User: The target is a transcriptional repressor.

Target sequence: MEKFGPWFKALRESKKMTVDELSNISDVSIDYITEMEEEERFLIEPEAFRKLASALEMDFVDLISKASFLAKREDRPLYVKKLGLTTVKIRSALPFMTPDERDKWYDDNSDLPEVKNYRRALAEANIYIHEMEQQKNATTA

Starting minibinder: SSEVERAIRVAEARIEQFKDNPSDDPEERKKGYREIVEALRSILRRIADNPKADELIEAVIELMQYLIDVYEELQ

Predicted complex (target, then binder):
Amino acid sequence: MEKFGPWFKALRESKKMTVDELSNISDVSIDYITEMEEEERFLIEPEAFRKLASALEMDFVDLISKASFLAKREDRPLYVKKLGLTTVKIRSALPFMTPDERDKWYDDNSDLPEVKNYRRALAEANIYIHEMEQQKNATTA
Amino acid sequence: SSEVERAIRVAEARIEQFKDNPSDDPEERKKGYREIVEALRSILRRIADNPKADELIEAVIELMQYLIDVYEELQ
Repeated sequence: MEKFGPWFKALRESKKMTVDELSNISDVSIDYITEMEEEERFLIEPEAFRKLASALEMDFVDLISKASFLAKREDRPLYVKKLGLTTVKIRSALPFMTPDERDKWYDDNSDLPEVKNYRRALAEANIYIHEMEQQKNATTA
Repeated sequence: SSEVERAIRVAEARIEQFKDNPSDDPEERKKGYREIVEALRSILRRIADNPKADELIEAVIELMQYLIDVYEELQ
């Protein structure tokens, strides 16, 4: 299975850069680069990834997406706290909530604007998904 | 801001639908996965250059990591 750390190290080495050189060019610390290359879990920081993408002459969205899909992220609620209005949805996506726990939490917190907005967005998404499936069936039929 | 935040919530809902109602066909699962990946990347492109949007970028990163976990579980 492809892992981000070894992939990123190979990319850096293909550009003939040491960790020191990449750190100097990007202004990202040696410790951050080393942790990213050697650990399965590290904090994906948008500012650091903008600097690394610039130094490596890569598209930022491509680089941070690759990290997002290949690296294990901390499953702490840090990002949930930073994104106040979507904390309900992020909590339901984390491994510490089962579907039953998620449903109970939504019911217990149904008065929160975030829960009301989530339920509206879910209903809209379900309608959109249903319409997409009907269009696909009509096209293939 | 609220349009991007709504897009993030819709993407999360799409992931939950994908998790709860998976197709039995591996190729349909792969297609559904890729469509959600592109939706998440589209959100990132809309806010990539805005340093004030880093909290929203971090939320999208979290959804991408959740999506891959869901997809691997379905395989």

Every structure and binding verdict here comes from computation, not experiment.

What does the binder variant E5→D/E12→Q/E62→Y do?

Reply: It is predicted to leave binding about unchanged. In a shifted pose, D5 gains a salt bridge to target R102, and Q12 hydrogen-bonds to the target's P95 backbone. Position 62 trades its bridge to target R73 for packing against R76 and P95. Gains and losses may cancel, and the start remains the incumbent.

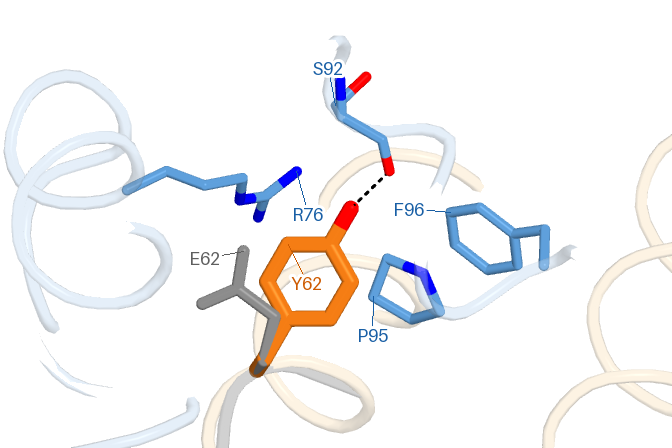
E62→Y near target R76, S92, P95 and F96, with the old binder overlaid on the new pose (old side chain gray, new orange, target residues blue). Here and below, any dashes link polar atoms that lie close in one sampled model; the description keeps to bonds found in a majority of the models.

User: What about R14→V/L44→F?

Reply: These swaps are expected to hurt, so the incumbent stays. V14 rests against target A125, Y128 and I129, while F44 reaches target I64 as well as V61. Added contacts don't explain a loss, though the bulky ring may force the accompanying change in pose.

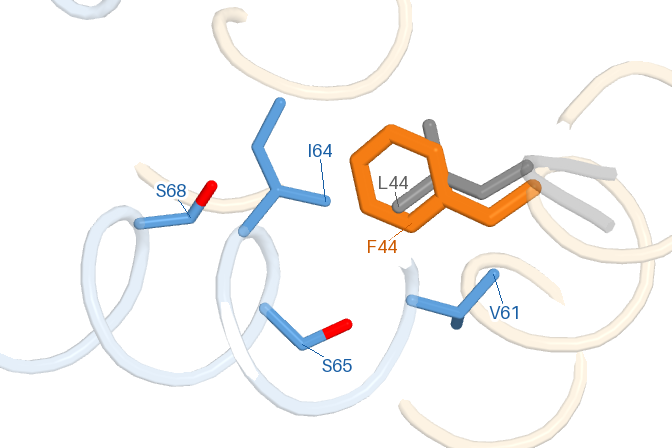
L44→F beside target V61, I64, S65 and S68.

User: And V37→K/L44→A/D54→N?

Reply: This variant is predicted to boost binding and becomes the incumbent. N54 replaces a salt bridge to target R50 with hydrogen bonds to both E47 and R50, and a neutral amide plausibly suits that mixed-charge pair better. The binder repositions, with K37 still against target F69 and the smaller A44 against target V61. No single swap can take the credit.

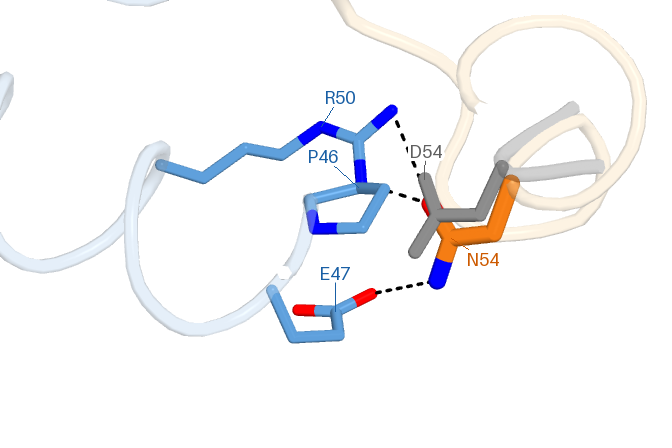
D54→N with target P46, E47 and R50.

User: How does adding E58→S/I68→Q fare?

Reply: It is predicted to stabilize the complex, and both swaps carry forward. The pose adjusts, S58 only grazes target P46 where glutamate had packed, and Q68 keeps the contact with target F69. Removing a negative charge near target E47 might help, but the contacts offer no clear explanation.

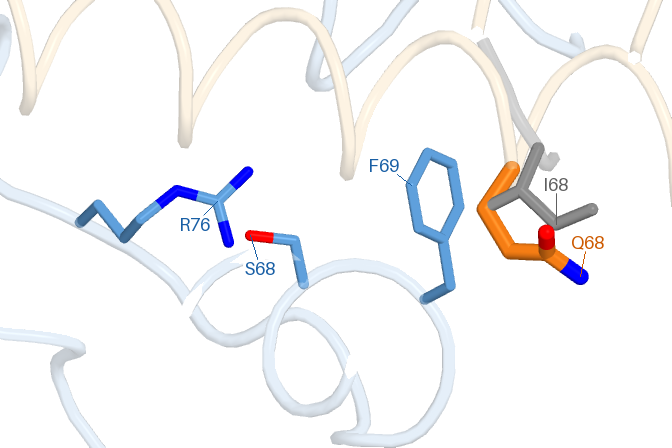
I68→Q among target S68, F69 and R76.

User: What happens with I57→N/E62→D?

Reply: Binding is predicted to diminish sharply. In the incumbent, I57 lies against target P46 and F60, and E62 pairs with target R91. The variant cannot be placed reliably, so its contacts are unknown. A polar amide on that hydrophobic patch is a plausible cause.

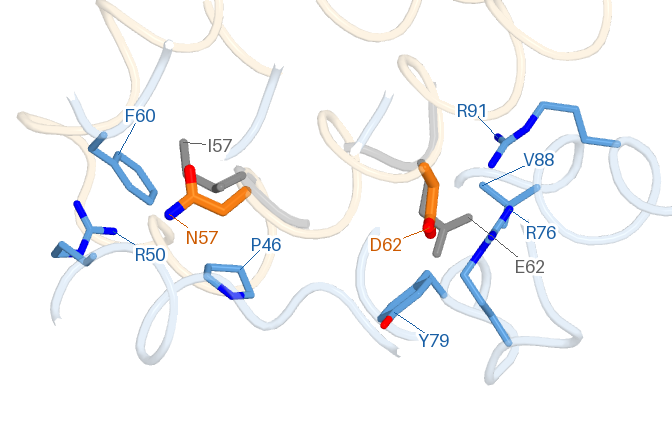
I57→N/E62→D overlaid on the earlier pose, near target P46, F60, Y79 and R91.

User: And E5→D/R45→A/L63→Y?

Reply: That is expected to hurt badly. Alanine gives up R45's salt bridge to target D59 and most of its contact with target V61, and the binder shifts. Positions 5 and 63 make no lasting target contact before or after, which points to the lost arginine, though Y63 could disturb the binder's own fold.

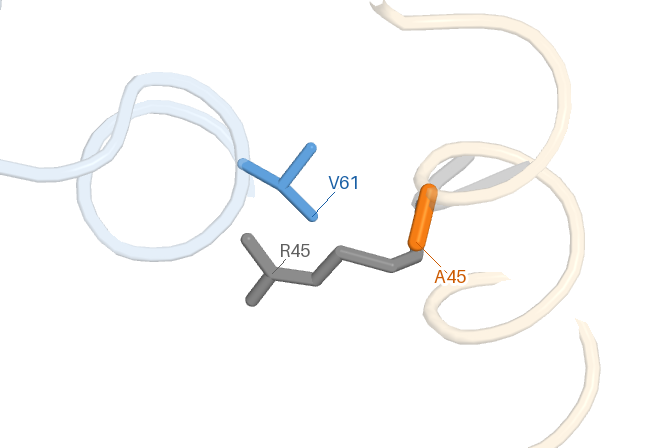
R45→A beside target V61, with the old binder overlaid on the new pose.

User: What does M64→Q/Q65→L do?

Reply: It is predicted to destabilize the complex. Q64 keeps methionine's contacts with target S65, S68 and F69 and hydrogen-bonds to both serines, while L65 adds target R76 and Y79. However, binder R41 loses its hydrogen bond to target S65, and binder Y33 and A48 lose packing, which may outweigh the gains.

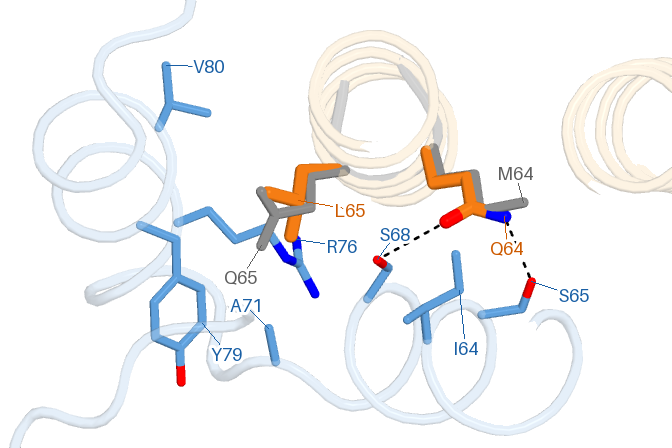
M64→Q/Q65→L near target S65, S68, R76 and Y79, with the old binder overlaid on the new pose.

User: How about I61→V/E62→S?

Reply: This pair is expected to help, making a new incumbent. Valine preserves the hydrophobic contact with target I44 and I64. Position 62 leaves target Y79 and the R91 salt bridge to sit against P95, and binder E72 gains a bridge to target K72. Smaller side chains may let this helix settle more comfortably, though neither swap is tested alone.

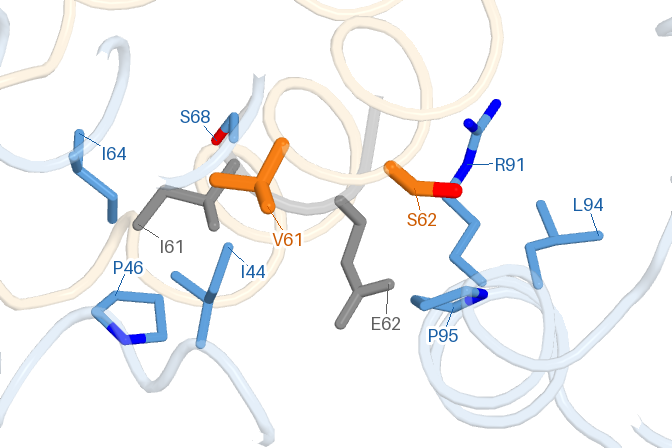
I61→V/E62→S with target I44, I64, R91 and P95.

User: What comes of I8→D/Q68→M on that design?

Reply: The complex is predicted to be strongly destabilized. M68 touches target F69 as glutamine did, but the pose changes and position 8, previously without a stable contact, meets target L122. A carboxylate beside leucine is probably unfavorable, and losing isoleucine may also weaken the binder's first helix.

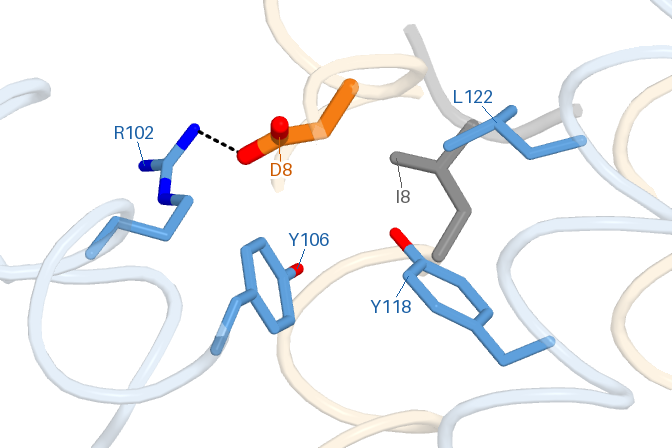
I8→D near target R102, Y106, Y118 and L122, with the old binder overlaid on the new pose.

User: And binder V61→Q/Q65→T?

Reply: These are predicted to diminish binding greatly. Q61 retains target I64 but loses I44, while T65 hydrogen-bonds to the target's S68 backbone and leaves R73. The binder moves, breaking its E72 salt bridge. Glutamine likely makes a poor partner for two isoleucines.

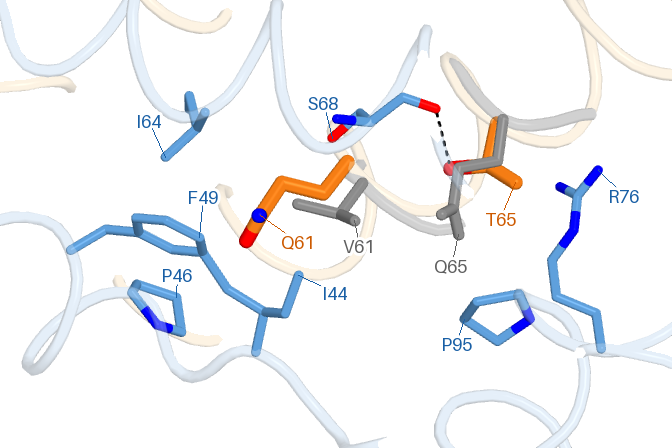
V61→Q/Q65→T among target I44, I64, S68 and R76.

User: What about S58→A/M64→E?

Reply: It is expected to hurt severely. Position 58 just brushes target P46 either way. E64 hydrogen-bonds to target S65 and S68 but loses F69, and in the altered pose binder K37 also leaves that ring. Putting a charge where methionine covered an aromatic surface seems the likelier problem.

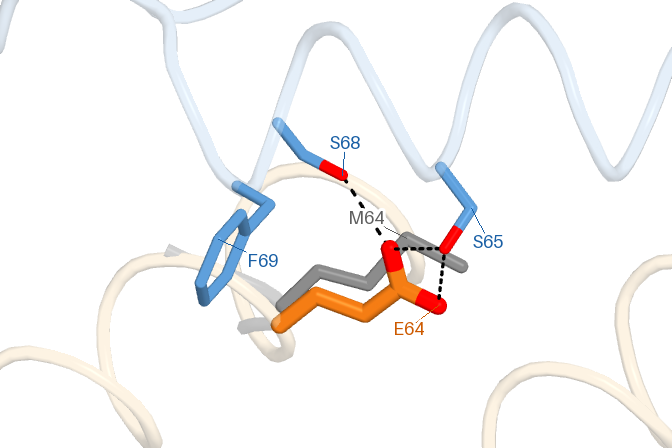
M64→E with target S65, S68 and F69.

User: How does M64→T/Q65→P fare?

Reply: The prediction is a heavily destabilized complex. T64 only skims target F69, and P65 lacks glutamine's packing against target S68 and R73. Threonine is probably too short, and proline, with no backbone NH to donate a hydrogen bond, may distort the third helix.

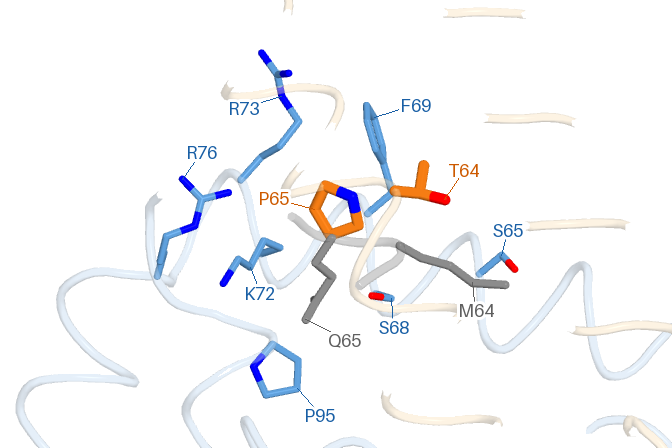
M64→T/Q65→P near target S65, S68, F69 and R73.

User: And R41→W/R45→G?

Reply: This variant is predicted to diminish binding. Tryptophan spreads over target V61, D62, S65 and F69, but the arginines' salt bridges to target D59 and D62 vanish. The extra packing apparently cannot replace that charge pairing, and glycine may loosen the helix.

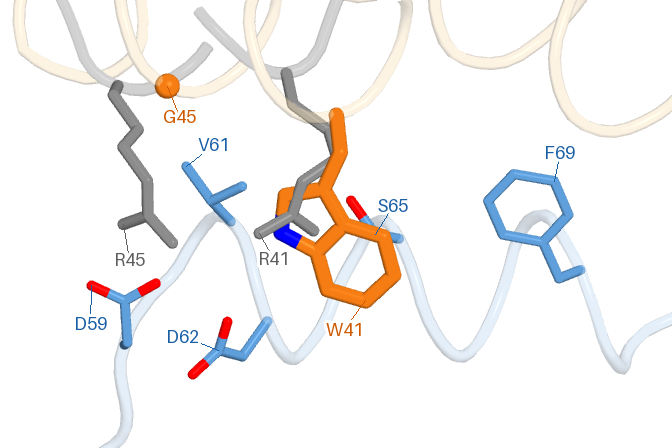
R41→W/R45→G facing target D59, V61, D62, S65 and F69.

User: What does R45→V/Q65→H/E72→D do?

Reply: It is expected to hurt considerably. H65 adds contacts with target I44 and P95, and D72 still pairs with target K72. V45 touches target V61 but cannot bridge to D59 or D62. That loss fits the other R45 replacements, although none isolates it.

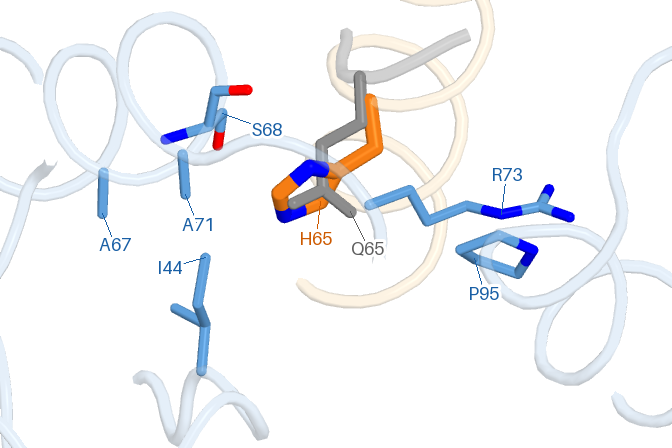
Q65→H among target I44, S68, R73 and P95.

User: How about R9→L/M64→V/Y66→F?

Reply: Predicted binding diminishes steeply. L9 removes a like-charge pairing with target R91 and packs against R91, Y118 and A121, while F66 reaches target P99. Both look favorable, so suspicion falls on V64, which loses target S65 and suits a helix less well than methionine.

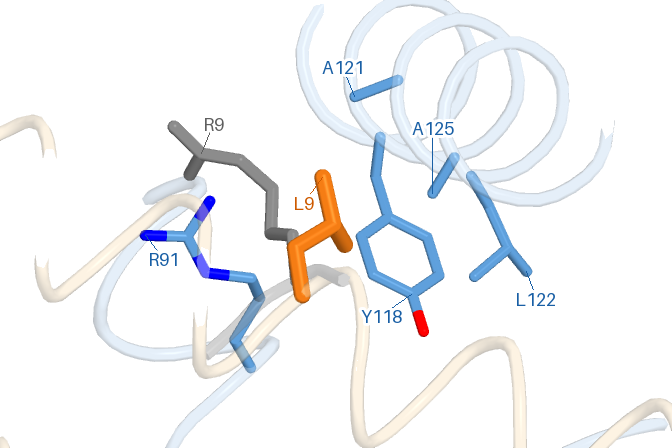
R9→L near target R91, Y118 and A121.

User: And binder V61→I/M64→E?

Reply: Together they are predicted to destabilize the complex greatly. In a shifted pose, I61 exchanges target I44 for S68, and E64 again hydrogen-bonds to the target serines while losing F69. Earlier incumbents carried I61, so glutamate is the more probable cause.

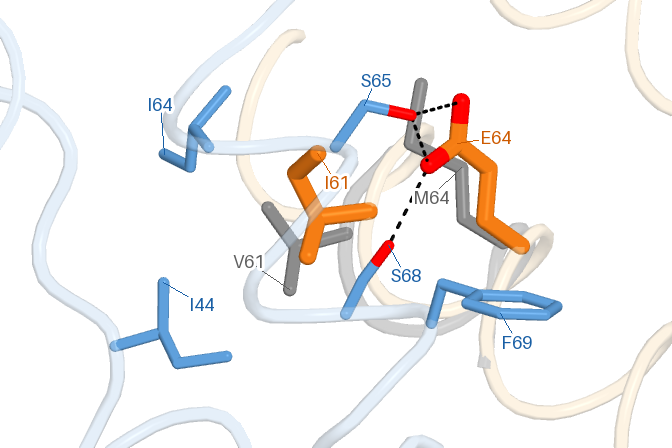
V61→I/M64→E with target I44, I64, S65, S68 and F69.

User: Which design comes out best, and what does this target want?

Reply: The best combines V37→K/L44→A/D54→N/E58→S/I61→V/E62→S/I68→Q. It is predicted to bind far better than the start, with a confidently modelled interface.

Final sequence: SSEVERAIRVAEARIEQFKDNPSDDPEERKKGYREIKEALRSIARRIADNPKANELISAVVSLMQYLQDVYEELQ

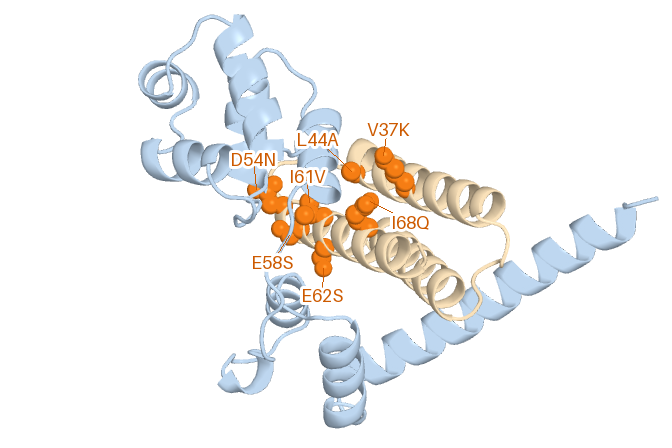
The final complex, with the target pale blue, the binder pale orange and side chains that differ from the start as orange spheres.

The predictions favor an interface carried mainly by the binder's second and third helices, though each preference is inferred from grouped swaps. Its center is hydrophobic: I57 against target P46 and F60, a compact aliphatic residue at binder position 61 against target I44 and I64, and a long, flexible M64 across target S65, S68 and F69.

Around that center, they favor binder R41 and R45 facing target D59 and D62, a neutral N54 for target E47 and R50, and an acidic residue at binder position 72 for target K72. Small side chains appear to suit binder positions 44, 58 and 62.

They disfavor polar residues at binder positions 57 and 61, charged, polar or short ones at 64, removing R45, and proline within the third helix. Extra contacts elsewhere are not expected to make up for those losses.